Minibinder edits against a ribonuclease inhibitor-like protein

The target is a ribonuclease inhibitor-like protein from Clupeocephala.

Target sequence: MNYASTCRNLILSAAVCGNACHYISSPALRPESITNYTHFNYNSHCVIVLYRLSGCGVTDEGCAALASALRSNPSHLRELDLSWNKLRDSVKLLSDVLQDPHCKLEKLWLRDCGITDEGCAALTSALRSNPSHLRELSLSVNKLRDSVKLLSDVLQDPRCKLEILWLYDCGVTDEGCAALTSALRSNPSHLRELHLFGNKLRDSSRKFLSDLKDDPHYKLETLYY

Starting binder: MKKFKSKEEFKYILRHRYVKNDDGEYVLLLPGQEPLILSDVDTSDPDELGEYFYEKYKEYLEQ

The predicted pose of the binder on its target:
């Protein structure tokens, strides 16, 4: 069987993955060419789509093409991995997808993407407007610094059901850490894993995190710092 | 315990479950388990890391 992919949202040009991932340069007929392992069903049955594009040299043009493709059919997207692509400010193009109430994304992995304060602001704004589906977020190895406070606004929303948050090596400040923990106190029922290793926190923040880890009132199973 | 659909899915997940400590060692962080420190990793390619982490995790369980 030789299906031509009629879903333009799945067909990725060389601009999406510039040169490093030979799977992206393959014909759009083969999902395994882009490390997807689900398929599209064109007969009104929904197919869960996993977009695994980590380390693919995704350019600004590629990110725009991906965002445009995802906007056309956002309700099937469940996992998006763009880790190890230098997206920088281009990550804000994904905000239109994420804020769409039909988007039911559950896992978003953006490790080491060069995300800026503007990118973080756009992502968190989108997540605040559509907060109830995301379960796992990784922003590890992005120099978020004080912009991590914007995630606190997402976490404290009682509609937010995030379970796993990775902020490894993000330049999280003691003020950012205080904001995150305050948000957890306001919405303590869902987060099970918080990863804060590799941030230069003062001993007072570390002691506060240690006390939080030991408090059975919270649902945290894992707290690394 | 979380169940994985396949060996390949587990390898993929492992690419997202590590940190590098101050000594440059890779540390696997799996739920409900102690951190697993790996000192002799000489690749940064995510695909190679997933395979390596999987093999080291299996060795750890066999001890």
């Amino acid at each position: 069987m030789n299906y031509a992919s009629t879903c333009r949202n799945l067909i990725l040009s060389a601009a999406v993955c510039g040169n490093a991932c030979h799977y992206i340069s393959s014909p759009a007929l083969r999902p395994e060419s882009i490390t997807n392992y689900t398929h599209f069903n064109y007969n009104s049955h929904c197919v869960i789509v996993l977009y695994r594009l980590s380390g693919c040299g995704v350019t600004d043009e590629g990110c725009a093409a991906l965002a445009s493709a995802l906007r056309s059919n956002p309700s099937h997207l469940r996992e998006l991995d763009l880790s190890w692509n230098k997206l920088r400010d281009s990550v804000k193009l994904l905000s239109d997808v994420l804020q769409d109430p039909h988007c039911k994304l559950e896992k978003l992995w953006l490790r080491d993407c060069g995300i800026t304060d503007e990118g973080c602001a756009a992502l968190t704004s989108a997540l605040r407007s559509n907060p109830s589906h995301l379960r796992e977020l990784s922003l590890s190895v992005n120099k978020l610094r004080d912009s991590v406070k914007l995630l606190s606004d997402v976490l404290q929303d009682p509609r937010c059901k995030l379970e796993i948050l990775w902020l490894y090596d993000c330049g999280v400040t003691d003020e950012g850490c205080a904001a995150l923990t305050s948000a957890l106190r306001s919405n303590p029922s869902h987060l099970r894993e918080l990863h804060l290793f590799g941030n230069k926190l003062r001993d007072s923040s570390r002691k506060f995190l240690s006390d939080l880890k030991d408090d059975p009132h919270y649902k945290l199973e894992t707290l690394y710092y | 315990m979380k169940k994985f659909k396949s060996k390949e899915e587990f390898k993929y997940i492992l690419r997202h479950r590590y940190v590098k400590n101050d000594d440059g060692e890779y540390v696997l962080l799996l739920p409900g388990q102690e951190p697993l420190i790996l000192s002799d990793v000489d690749t940064s390619d995510p695909d190679e890391l997933g395979e390596y982490f999987y093999e080291k995790y299996k060795e750890y369980l066999e001890q």

Every structure and binding outcome here is a computed prediction, not a measurement.

The p.Lys2Val + p.Glu9Tyr + p.His16Asp + p.Leu29Arg mutant looks, in prediction, like a far worse binder than the starting sequence, which remains the working design. Originally, binder Glu9 pairs with target Arg52, His16 hydrogen-bonds to target Asp81 beside Trp84 and Trp109, and Leu29 rests against target Trp166, His195 and Tyr224. The mutant cannot be placed reliably. An acid facing Asp81 and a charge among aromatic rings are both plausible causes.

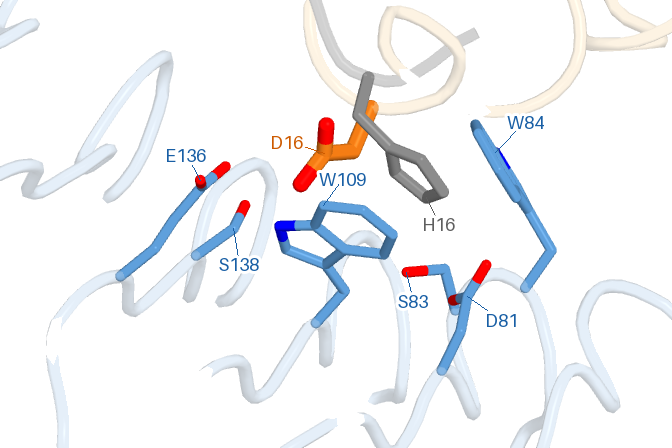
p.His16Asp is overlaid on the earlier pose, old side chain gray and new orange, with target residues including Asp81, Trp84 and Trp109 in blue. Only one of the repeated predictions is pictured each time, with dashes for its possible hydrogen bonds; the discussion ignores those that don't recur across predictions.

What p.Val19Lys + p.Lys20Ala does is sharply reduce predicted binding. In the working design, Val19 lies against target Tyr168 and Phe197, and binder Lys20 makes a backbone hydrogen bond to that tyrosine. No dependable complex emerges. Since alanine could keep a backbone bond, the charge at position 19 is the likelier problem.

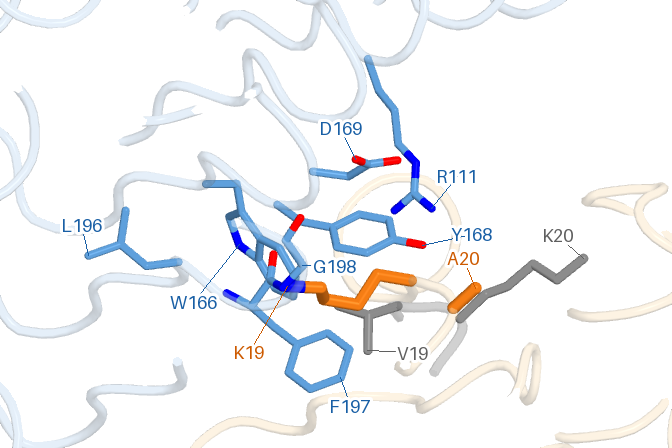
p.Val19Lys + p.Lys20Ala is overlaid on the earlier pose near target Tyr168 and Phe197.

The computed binding outcome for p.Glu9Gln + p.Leu29Ala, against the working design, is a large loss. The binder's placement becomes uncertain. Glutamine cannot supply the salt bridge to target Arg52, and alanine is probably too short to replace leucine against target Trp166, His195 and Tyr224.

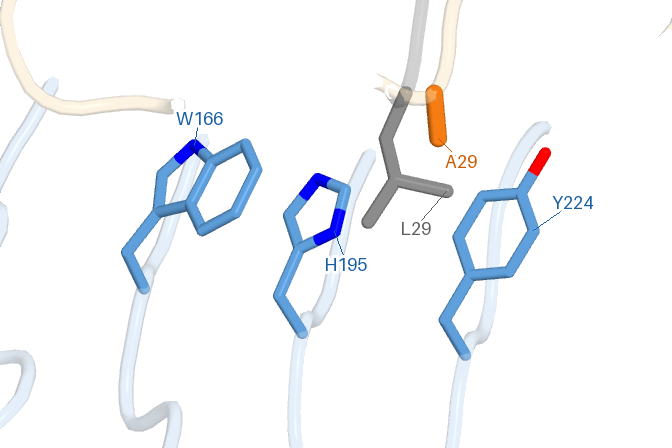
p.Leu29Ala is overlaid on the earlier pose beside target Trp166, His195 and Tyr224.

According to the structural model, p.Lys2Glu + p.Glu9Tyr + p.Tyr12Asp + p.Gln33Phe greatly decreases binding. Binder positions 2 and 33 have no steady contacts to lose, but Tyr12 leans on target Arg52 and Trp109 and hydrogen-bonds to target Asp81. The mutant's geometry is unresolved. Presumably it suffers from losing that ring, setting an acid near Asp81 and removing Arg52's charge partner.

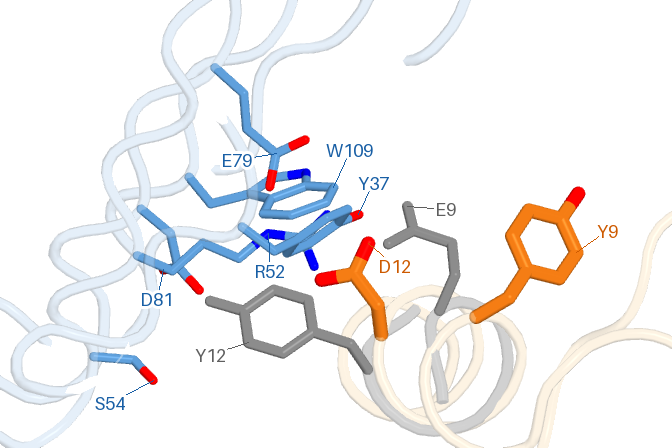
p.Tyr12Asp + p.Glu9Tyr is overlaid on the earlier pose near target Arg52, Asp81 and Trp109.

Predicted affinity for the p.Glu9Asp + p.Ile13Glu + p.Val19Ala + p.Leu29Ile mutant goes up, and it becomes the working design. In the binder's first helix, Asp9 keeps the salt bridge to target Arg52. Binder Glu13 stays against target Trp109 and adds a bridge to target Lys107, though near the target's acidic Glu79. On the binder's strands, Ala19 retains valine's partners, and Ile29 adds target Phe197 to leucine's. The binder shifts, bringing its Arg15, Lys20 and Asp22 into new contacts with target Trp84, Tyr168 and Arg206, respectively. Extra charge pairing with nonpolar contacts preserved may explain the gain, but no edit is isolated.

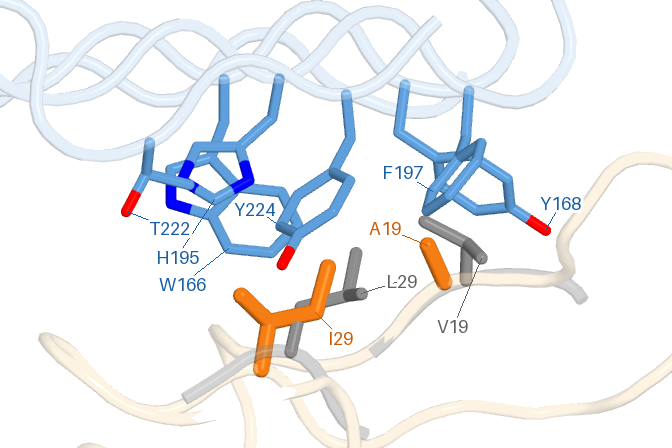
p.Leu29Ile + p.Val19Ala is shown with target Trp166, Tyr168, Phe197 and Tyr224.

The p.Glu8His + p.Asp9Glu mutant looks like a worse binder than the working design in the model. Binder position 8 has no steady contact either way, and both acids at position 9 pair with target Arg52. However, the binder moves, and its Glu13 and Arg15 come away from target Trp109 and Trp84. The longer acid may alter how the helix sits, although an effect of His8 cannot be excluded.

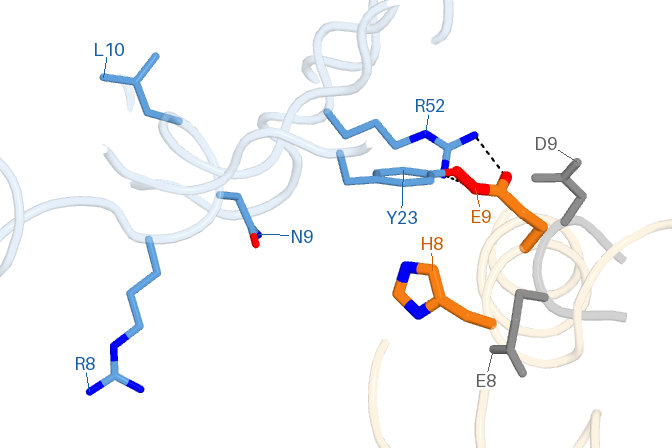
p.Asp9Glu + p.Glu8His is shown with target Arg8, Tyr23 and Arg52.

What p.Tyr12Glu + p.Ile29Arg does is cut modelled binding severely, leaving no trustworthy arrangement. Binder Tyr12 normally nestles among target Arg52, Asp81 and Trp109, while Ile29 covers the rings around target Trp166. Glutamate would likely repel Asp81, and arginine seems too long and polar for isoleucine's place.

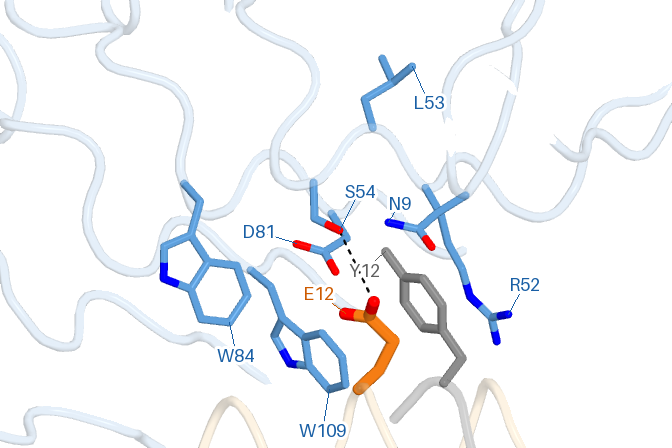
p.Tyr12Glu is shown with target Arg52, Asp81 and Trp109.

For p.Gln33Leu + p.Leu49His, the predicted outcome relative to the working design is a loss. Binder Leu33 gains a backbone hydrogen bond to target Tyr224, which glutamine only grazes. In the binder's second helix, though, His49 gives up leucine's contact with target Trp84, and Pro46 leaves that ring too. Uncovering the tryptophan may outweigh the new bond.

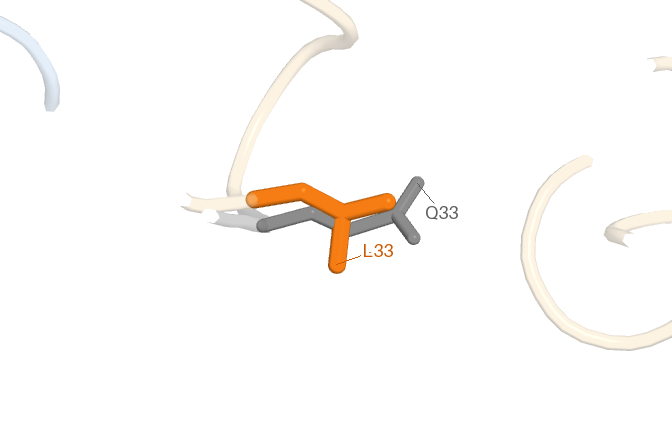
p.Gln33Leu is shown with no target residue close enough to draw.

According to the model, p.Arg15Tyr + p.Tyr18Ile + p.Ile29Phe + p.Pro46Ser strongly decreases binding. Binder Arg15, Tyr18 and Pro46 all touch target Trp84, and none of their replacements does. In the shifted complex, binder Tyr15 and Ser46 meet target Met1 and Ser5 instead, binder Leu49 also leaves Trp84, and Phe29 lacks isoleucine's contact with target His195. Stripping the contacts around Trp84 is again a reasonable explanation.

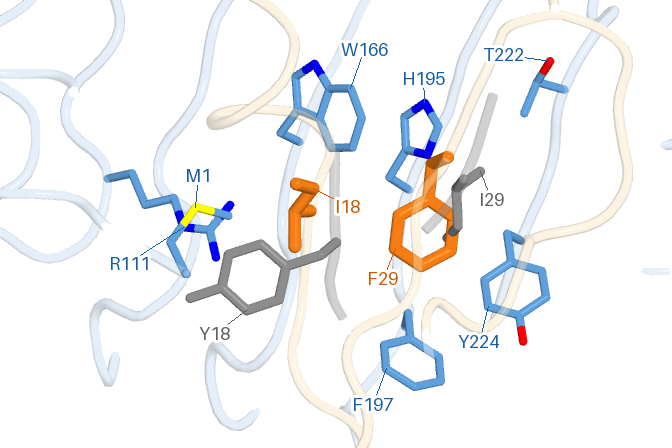
p.Ile29Phe + p.Tyr18Ile is shown with target Arg111, Trp166, His195 and Tyr224.

Predicted affinity for p.Ala19Phe + p.Gln33Gly rises, and both edits join the working design. Binder Phe19 keeps target Tyr168 and Phe197 and also reaches Tyr224, to which binder Gly33 makes a backbone hydrogen bond. As the binder resettles, it loses some contacts, including those of Asp22 with target Arg206 and Ile29 with target Phe197. The larger ring plausibly fills this aromatic patch better, and glycine may ease the backbone's approach, but their contributions cannot be separated.

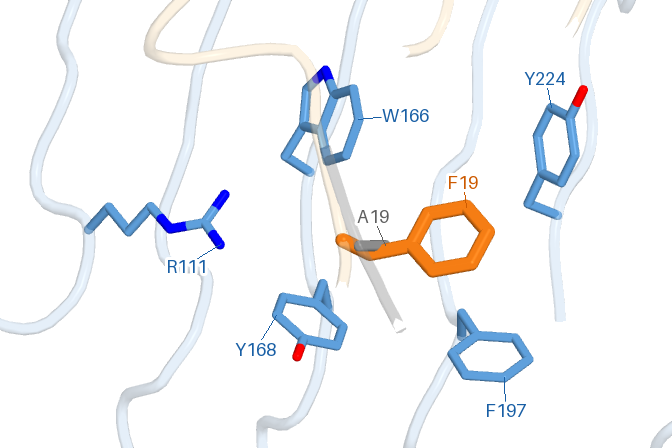
p.Ala19Phe is shown with target Tyr168, Phe197 and Tyr224.

The p.Gly33Lys + p.Pro35Val mutant looks like a much weaker binder than the working design in prediction. Binder Lys33 touches target Glu221 but lacks the backbone bond to target Tyr224, and Val35 loses proline's faint contact there. Binder Tyr12 also drops a hydrogen bond to target Ser54. Glycine and proline may shape the third strand to meet Tyr224.

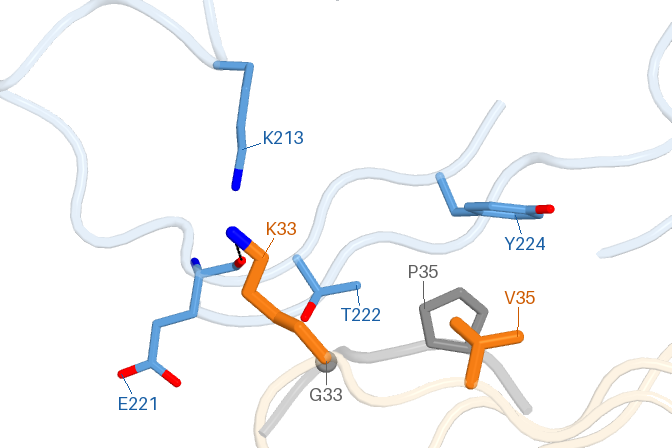
p.Gly33Lys + p.Pro35Val is shown with target Glu221 and Tyr224.

What p.Glu8Gln + p.Arg17Met + p.Asp22Glu + p.Pro46Gly does is lower expected binding steeply, with no reliable placement. Binder Glu8 and Asp22 only brush the target, whereas Arg17 lies against target Trp166 and pairs with target Glu193. Methionine cannot keep that salt bridge, and glycine lacks the ring that binder Pro46 sets against target Trp84. Either loss could matter.

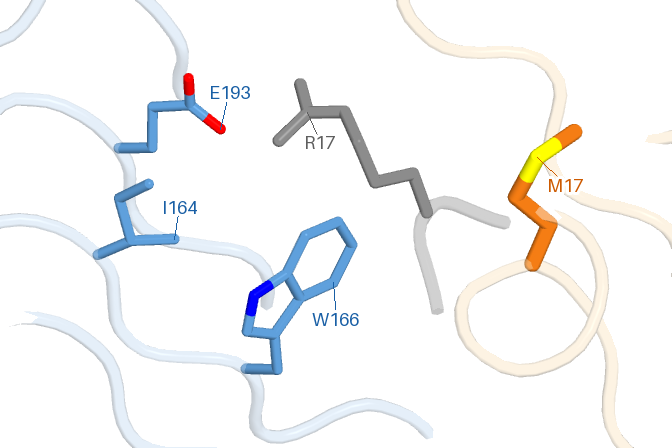
p.Arg17Met is shown with target Ile164, Trp166 and Glu193.

The modelled outcome for p.Phe19Thr + p.Gly33Gln + p.Glu34Val + p.Tyr52Lys, compared with the working design, is a heavy loss. Binder Thr19 still meets target Tyr168 and Phe197, but positions 19, 33 and 34 all lose target Tyr224. The binder shifts, and its Asp9 parts from target Arg52. Both separations probably contribute. Binder position 52 has no steady target contact before or after, so contacts cannot reveal its role.

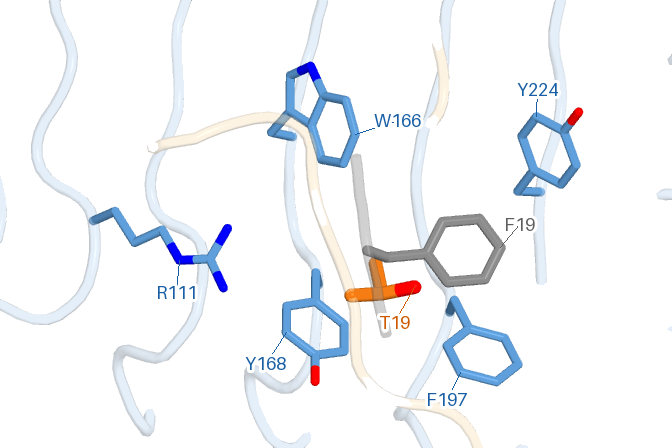
p.Phe19Thr is shown with target Tyr168, Phe197 and Tyr224.

According to the structural model, p.Asp9Glu + p.Arg17Asn + p.Phe19Gly + p.Ile29Arg decreases binding drastically. No credible complex is found. The edits remove binder Arg17's charge opposite target Glu193, along with the nonpolar side chains facing target Trp166, Tyr168, Phe197 and Tyr224, which probably leaves little to hold that patch.

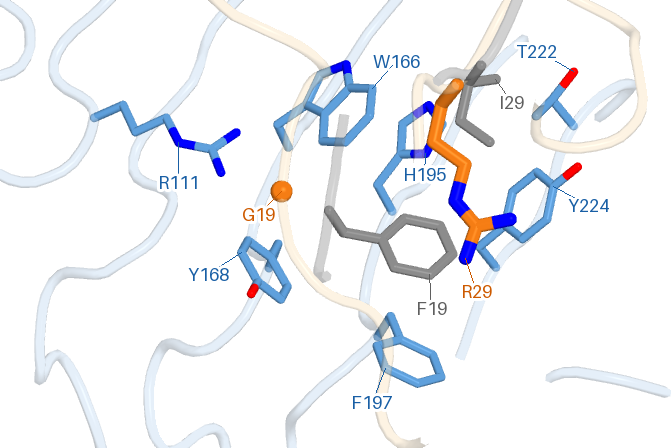
p.Ile29Arg + p.Phe19Gly is overlaid on the earlier pose near target Trp166, Tyr168, Phe197 and Tyr224.

Predicted affinity for p.Asp9Ile + p.His16Ile + p.Ile29His + p.Pro35Ile falls far below that of the working design, and the mutant's position is uncertain. Isoleucine can reproduce neither binder Asp9's salt bridge to target Arg52 nor His16's hydrogen bond to target Asp81, while histidine makes position 29 more polar. The chemistry appears mismatched in both regions.

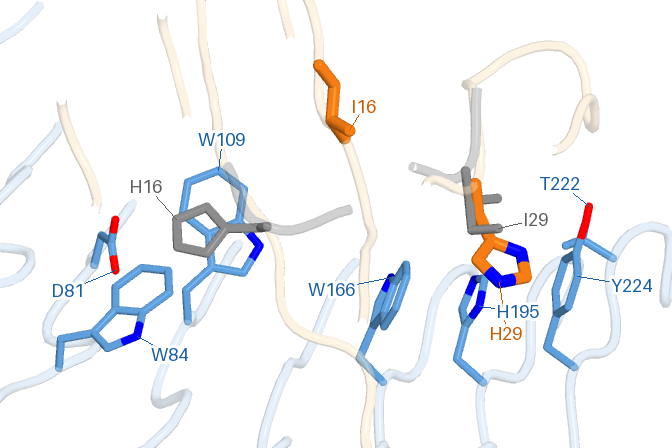
p.His16Ile + p.Ile29His is overlaid on the earlier pose near target Asp81, Trp109, Trp166 and His195.

The best design overall carries p.Glu9Asp + p.Ile13Glu + p.Val19Phe + p.Leu29Ile + p.Gln33Gly. It is predicted to bind better than the start, with a confidently modelled interface.

Final binder: MKKFKSKEDFKYELRHRYFKNDDGEYVLILPGGEPLILSDVDTSDPDELGEYFYEKYKEYLEQ

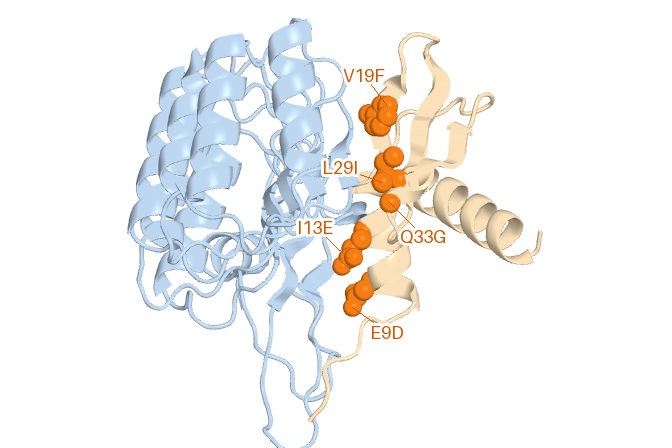
The final complex has the target in pale blue, the binder in pale orange and side chains that differ from the start as orange spheres.

Because every mutant combines edits, preferences at single positions remain inferences. Along the binder's first helix and the following loop, the predictions favor matched polar groups: Asp9 for target Arg52, Glu13 for target Lys107, Arg17 for target Glu193, and hydrogen-bonding rings at 12 and 16 for target Asp81 and Trp109. They also favor keeping target Trp84 covered, as binder His16, Tyr18 and Pro46 do, and retaining binder Leu49.

Opposite target Trp166, Tyr168, Phe197 and Tyr224, the predictions favor an aromatic ring at binder position 19, a branched nonpolar side chain at 29, and glycine at 33 with its backbone bond to Tyr224. They argue against acids at 12 or 16, positive charges at 19 or 29, and removing the charge at 9 or 17.